Antibody Fv changes against a carrier domain-containing protein

The starting design is an antibody Fv with a heavy chain (HC) and a light chain (LC): VH: EVQLVQSGAEVKKPGESLKISCKGSGYTLRYNLIGWVRQMPGKGLEWMGIIHLNMGVTRYSPSFQGQVTISADKSISTAYLQWSSLKASDTAMYYCARLAYYSSTSSFFAYWGQGTLVTVSS VL: QSVLTQPPSVSGAPGQRVTISCTGSSSNLEADFDAHWYQQLPGTAPKLLIYGDNKRPSGVPDRFSGSKSGTSASLAITGLQSEDEADYYCQSLGGDHNPVVFGGGTKLTVL

Its target is a carrier domain-containing protein, or one domain of it: MTSTAQLTGPALTDLVVSIYRETLGVAELDENSDFYEWGGDSLSAFRITARLEETLGVEVPVALVFAYPSPADLSSVVESDLVQV

Numbering runs sequentially along each chain. Binder positions are marked HC or LC, and unmarked residues are the target's. All structures and outcomes come from evaluating modelled interfaces, and none is measured.

CDR-H1 and CDR-H2 sit against A67 to P69 and the helix from D73 to L82, where HC N32 and HC H52 hydrogen-bond to D81. CDR-H3 reaches F46 and P61, and HC S104 pairs its backbone with that of V62. The LC loops cover Y36, S42, V62, A63, F66 and A67.

1. My guess from the prediction is that L to Y at HC position 33, with D to N at LC position 96, strengthens binding over the starting design. The tyrosine keeps leucine's contact with Y68, reaches L64 and hydrogen-bonds to D81. LC N96 loses a faint contact with Y36. A ring tipped with a hydroxyl plausibly suits this partly nonpolar, partly acidic patch, though neither change is tested alone. Both carry forward into the reference, the best design so far.

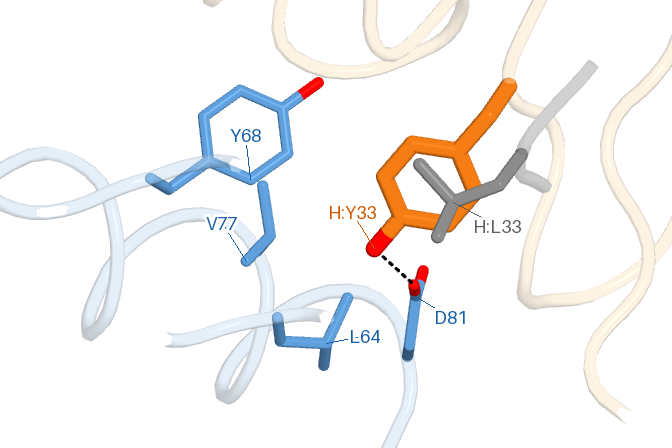
L to Y at HC position 33, with the old side chain gray, the new one orange, and target L64, Y68, V77 and D81 blue. Here and below, any dashes link polar atoms that lie close in one sampled model; the text goes by what most predictions agree on, which may be fewer bonds.

2. The binder is altered by H to R at LC position 97. Its predicted grip stays about as it was. Histidine rests against Y36 while arginine only grazes it, suggesting that close packing here matters little. The reference stands.

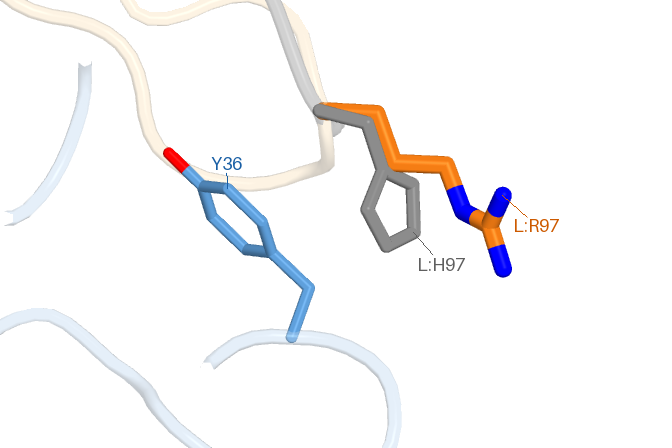
H to R at LC position 97, beside target Y36.

3. The form with V to L at HC position 57 is predicted to perform better than the reference. Both residues lie against Y68 and D73 and make a backbone hydrogen bond to Y68. Elsewhere, LC F33 and LC L93 regain contact with V62. The longer leucine may fill its space more snugly, though its partners are the same. This becomes the reference.

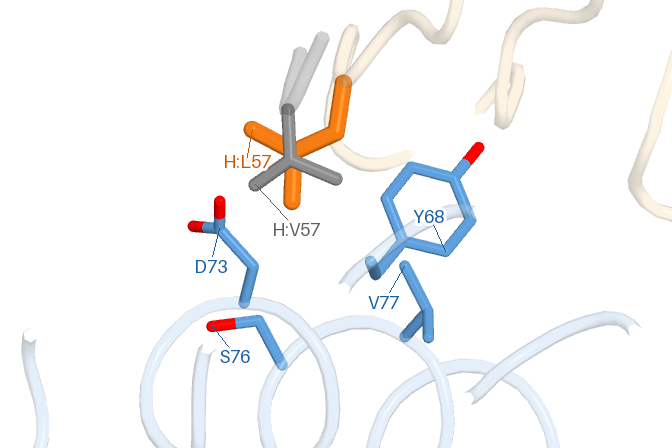
V to L at HC position 57, with target Y68, D73, S76 and V77.

4. Changing H to Y at HC position 52 and H to R at LC position 97 is expected to leave affinity about the same. The tyrosine keeps V77, adds hydrogen bonds to Y68 and S80, and now bonds to the backbone of D81. The arginine gains a salt bridge to D34 but gives up D41 and F66, while HC N54 loses its bond to S80. Gains and losses may cancel, and neither change is kept.

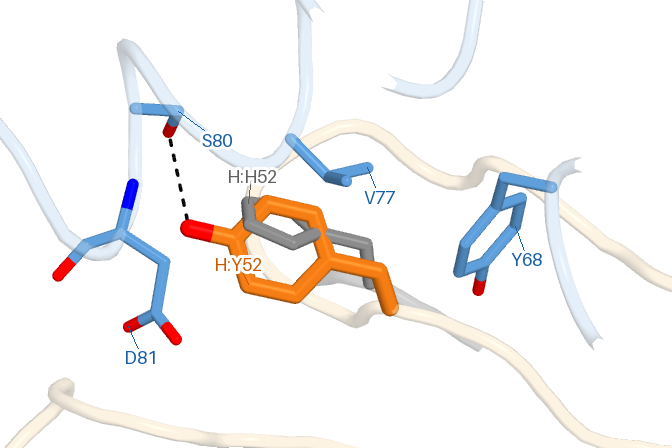
H to Y at HC position 52, with target Y68, V77, S80 and D81.

5. I expect that Y to H at HC position 33, with S to I at HC position 104, weakens binding. The histidine hydrogen-bonds to Y68 but loses L64 and D81. The isoleucine adds packing against F46 and E59 but drops the backbone bond to E59. Losing tyrosine's reach is a plausible cost, although either change could be responsible. The reference holds.

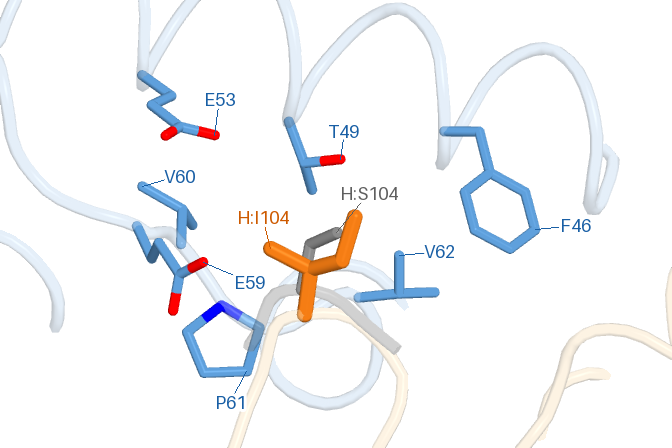
S to I at HC position 104, with target F46, E59 and V62.

6. The binder receives S to V at HC position 104 and H to R at LC position 97. Its modelled grip tightens. Valine preserves serine's backbone bonds to E59 and V62 and adds packing against F46, E59 and V62. The arginine retains only the packing with Y36. Since that change alone is neutral on an earlier reference in trial 2, the compact nonpolar valine is the likelier source of the gain. Both changes enter the reference.

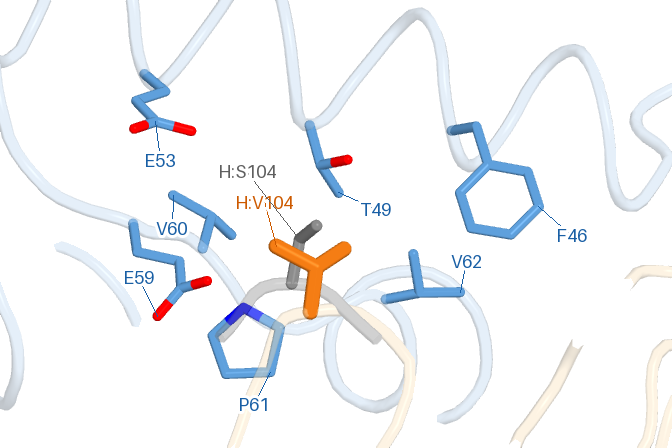
S to V at HC position 104, with target F46, E59 and V62.

7. The form with L to F at HC position 29 is computed to bind less well than the reference. Leucine has no lasting target contact, and phenylalanine merely brushes D81 and Q84. Nearby HC Y31 loses P61, so the larger ring may disturb the shape of CDR-H1. Leucine stays.

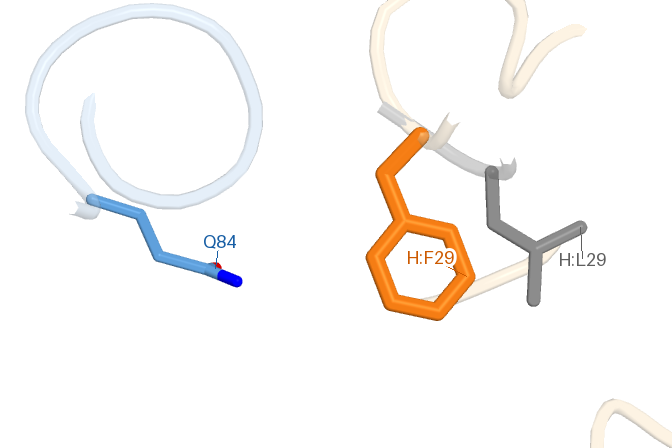
L to F at HC position 29, near target Q84.

8. Changing Y to F at HC position 101 and G to T at LC position 94 is expected to leave affinity roughly intact. The phenylalanine keeps P61 and adds L64, suggesting that the hydroxyl is dispensable. The threonine, like glycine, only skims F66. Other LC contacts shift with no clear net benefit, and the reference is unchanged.

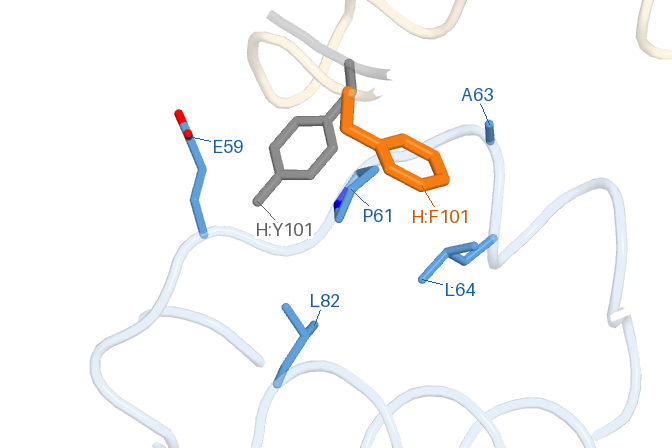
Y to F at HC position 101, with target P61, L64 and L82.

9. My reading of the prediction is that R to F at HC position 59 leaves binding much the same. The ring keeps arginine's contact with A67 and adds Y36 and P69, while LC R97 forms a salt bridge with D34. The site seems to accept either a charged or an aromatic side chain, and the extra contacts bring no evident gain. Arginine stays.

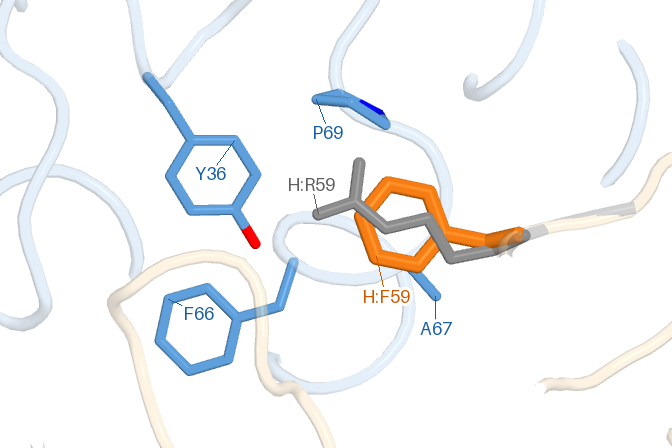
R to F at HC position 59, with target Y36, F66, A67 and P69.

10. The binder is altered by H to W at HC position 52 and V to M at HC position 104. Its predicted grip loosens sharply. Tryptophan keeps histidine's contacts and spreads onto S76 and S80, while HC M55 loses S80. Methionine holds the backbone bond to V62 but shifts to T49, giving up valine's packing and its bond to E59. Either side chain may be too large for its site. Both are discarded.

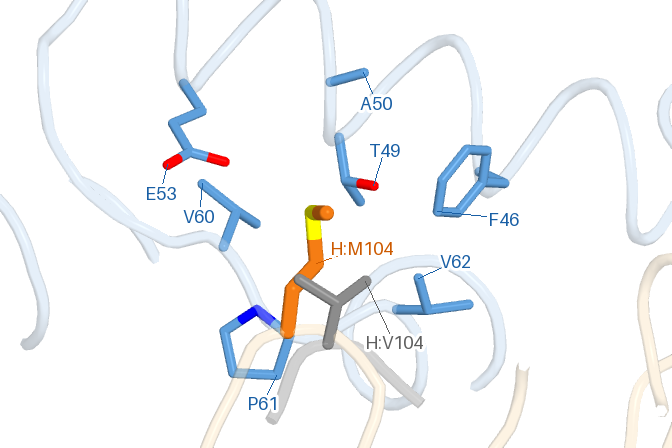
V to M at HC position 104, with target F46, T49 and V62.

11. The form with T to V at HC position 105 and S to Y at HC position 107 is predicted to perform worse than the reference. Valine meets F46 as threonine does, and tyrosine settles against A63, which serine hardly reaches. HC Y31 loses P61 and LC L93 loses V62. The added bulk or the loss of threonine's hydroxyl may unsettle CDR-H3. Neither change is kept.

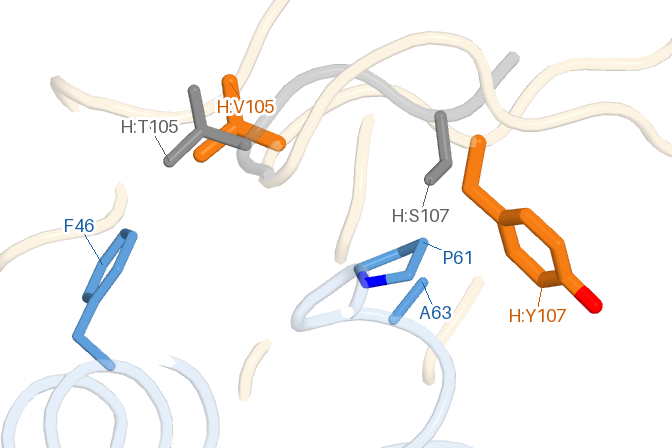
T to V at HC position 105 and S to Y at HC position 107, with target F46, P61 and A63.

12. Changing N to Y at HC position 54 is expected to lower affinity greatly. Asparagine hydrogen-bonds to S80, whereas tyrosine makes only glancing contact. A short polar side chain seems to fit beside this helix. Trial 4 loses the same bond without a net penalty, so the ring's bulk may also matter. Asparagine stays.

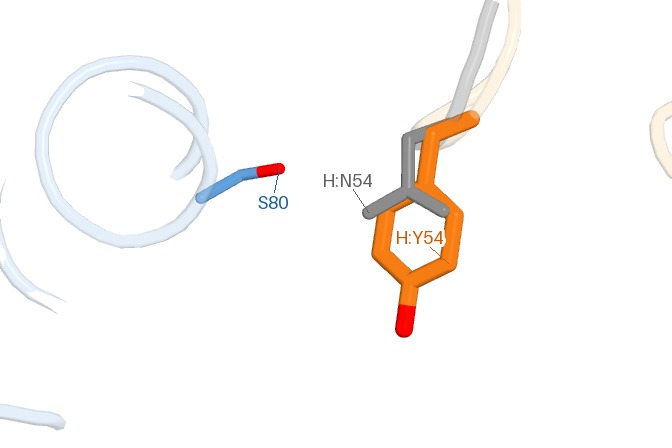
N to Y at HC position 54, beside target S80.

13. I expect that G to M at LC position 95 weakens binding. Neither residue holds a contact with the target, but LC L93 loses V62 and HC Y31 loses P61. Glycine may permit a CDR-L3 shape that methionine disfavors. The reference stands.

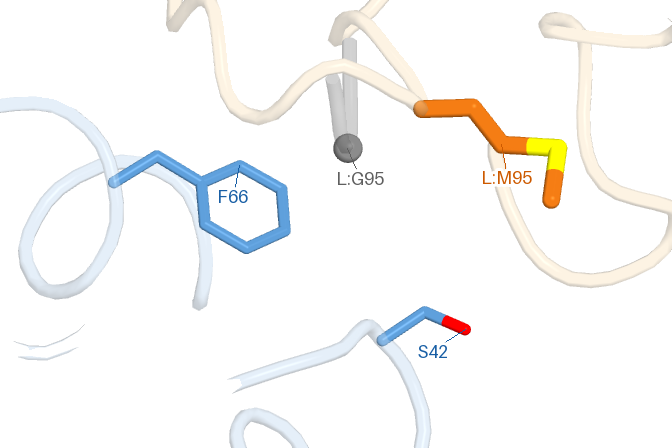
G to M at LC position 95, with target S42 and F66.

14. The binder receives S to N at LC position 27. Its computed grip is essentially unchanged. Neither residue engages the target, though LC L29 picks up S42. A mild polar swap away from the interface appears harmless, but it is not carried forward.

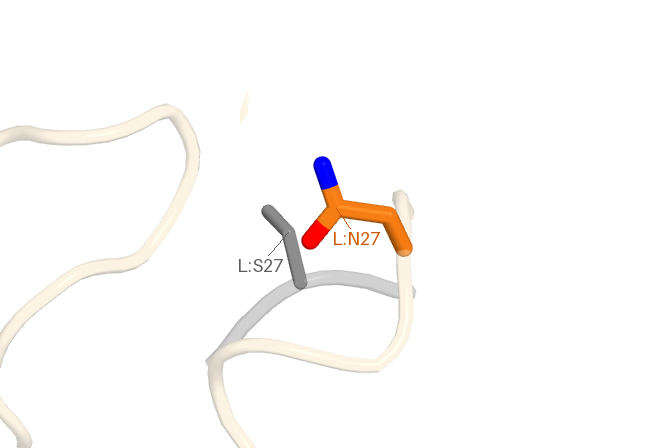
S to N at LC position 27, with no target residue near enough to draw.

15. The form with F to I at LC position 33 is predicted to fall short of the reference. Phenylalanine spans S42, V62 and F66, while isoleucine meets only F46. LC L93 and LC P99 also lose V62 and F66, respectively. The broad ring probably covers this largely nonpolar patch better than a branched chain can, and it stays.

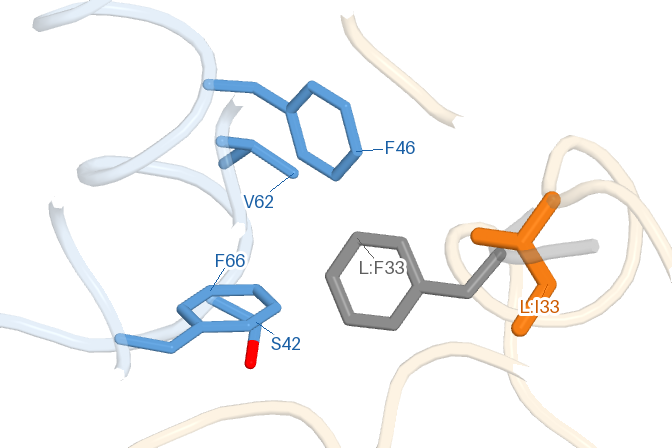
F to I at LC position 33, with target S42, F46, V62 and F66.

16. Changing N to D at HC position 32 and A to L at LC position 31 is expected to lower affinity. Neither original residue has a stable target contact in the reference, nor does the new aspartate. Leucine gains S42 and L43, while HC N54 loses its bond to S80. A negative charge in the loop facing D81 may be unfavorable, but the pairing leaves the cause open. Both are dropped.

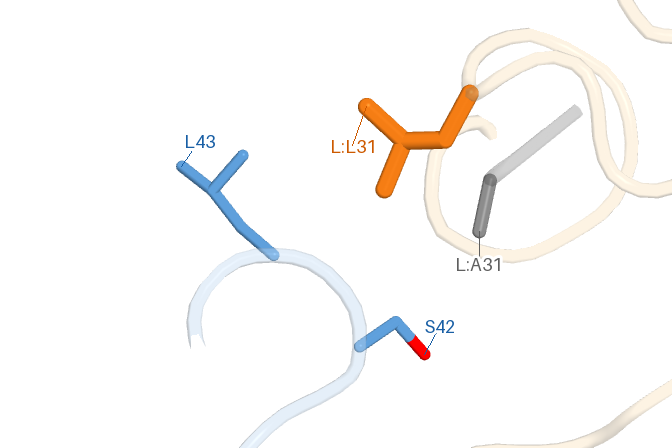
A to L at LC position 31, with target S42 and L43.

17. My guess from the prediction is that S to E at HC position 107 weakens binding. Serine lightly touches P61 and A63, whereas glutamate lies against A63. HC N54 loses its bond to S80 and LC L93 loses V62. Together with trial 11, this hints at limited room, and a charge beside nonpolar residues may add a cost. Serine stays.

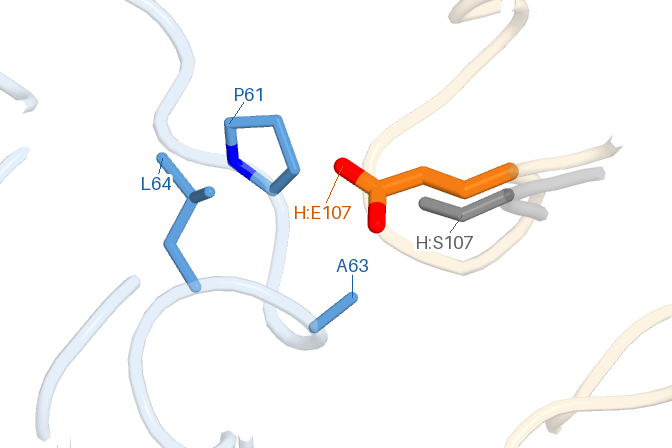
S to E at HC position 107, with target P61, A63 and L64.

The best design is the reference from trial 6, carrying HC Y33, HC L57, HC V104, LC N96 and LC R97. It is predicted to bind far better than the start, and its interface is modelled with confidence.

Its sequence is: VH: EVQLVQSGAEVKKPGESLKISCKGSGYTLRYNYIGWVRQMPGKGLEWMGIIHLNMGLTRYSPSFQGQVTISADKSISTAYLQWSSLKASDTAMYYCARLAYYSVTSSFFAYWGQGTLVTVSS VL: QSVLTQPPSVSGAPGQRVTISCTGSSSNLEADFDAHWYQQLPGTAPKLLIYGDNKRPSGVPDRFSGSKSGTSASLAITGLQSEDEADYYCQSLGGNRNPVVFGGGTKLTVL

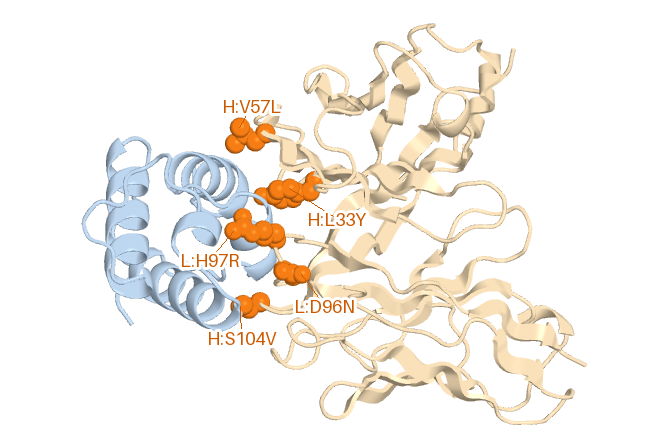
The final complex, with the target pale blue, the binder pale orange and side chains that differ from the start as orange spheres.

Around Y68, S80 and D81, the predictions favor packing combined with well-placed hydrogen bonds. That means tyrosine at HC 33 to span L64, Y68 and D81, a modest ring such as histidine at HC 52, a short polar asparagine at HC 54, and leucine over valine at HC 57. Around F46, V62 and F66, they favor fitted nonpolar side chains: a compact valine at HC 104 that preserves the backbone bonds to E59 and V62, and an aromatic ring at LC 33, supported by LC L93 and LC P99. The preferences at HC 33, HC 52 and HC 104 rest on paired changes and are less certain.

HC 59, HC 101 and LC 97 appear to tolerate the alternatives tried. The predictions disfavor added bulk at HC 54 especially, and also at HC 29, HC 107 and LC 95, as well as tryptophan at HC 52 combined with methionine at HC 104. They favor filling space while keeping existing bonds and packing, since extra contacts alone often bring no predicted gain.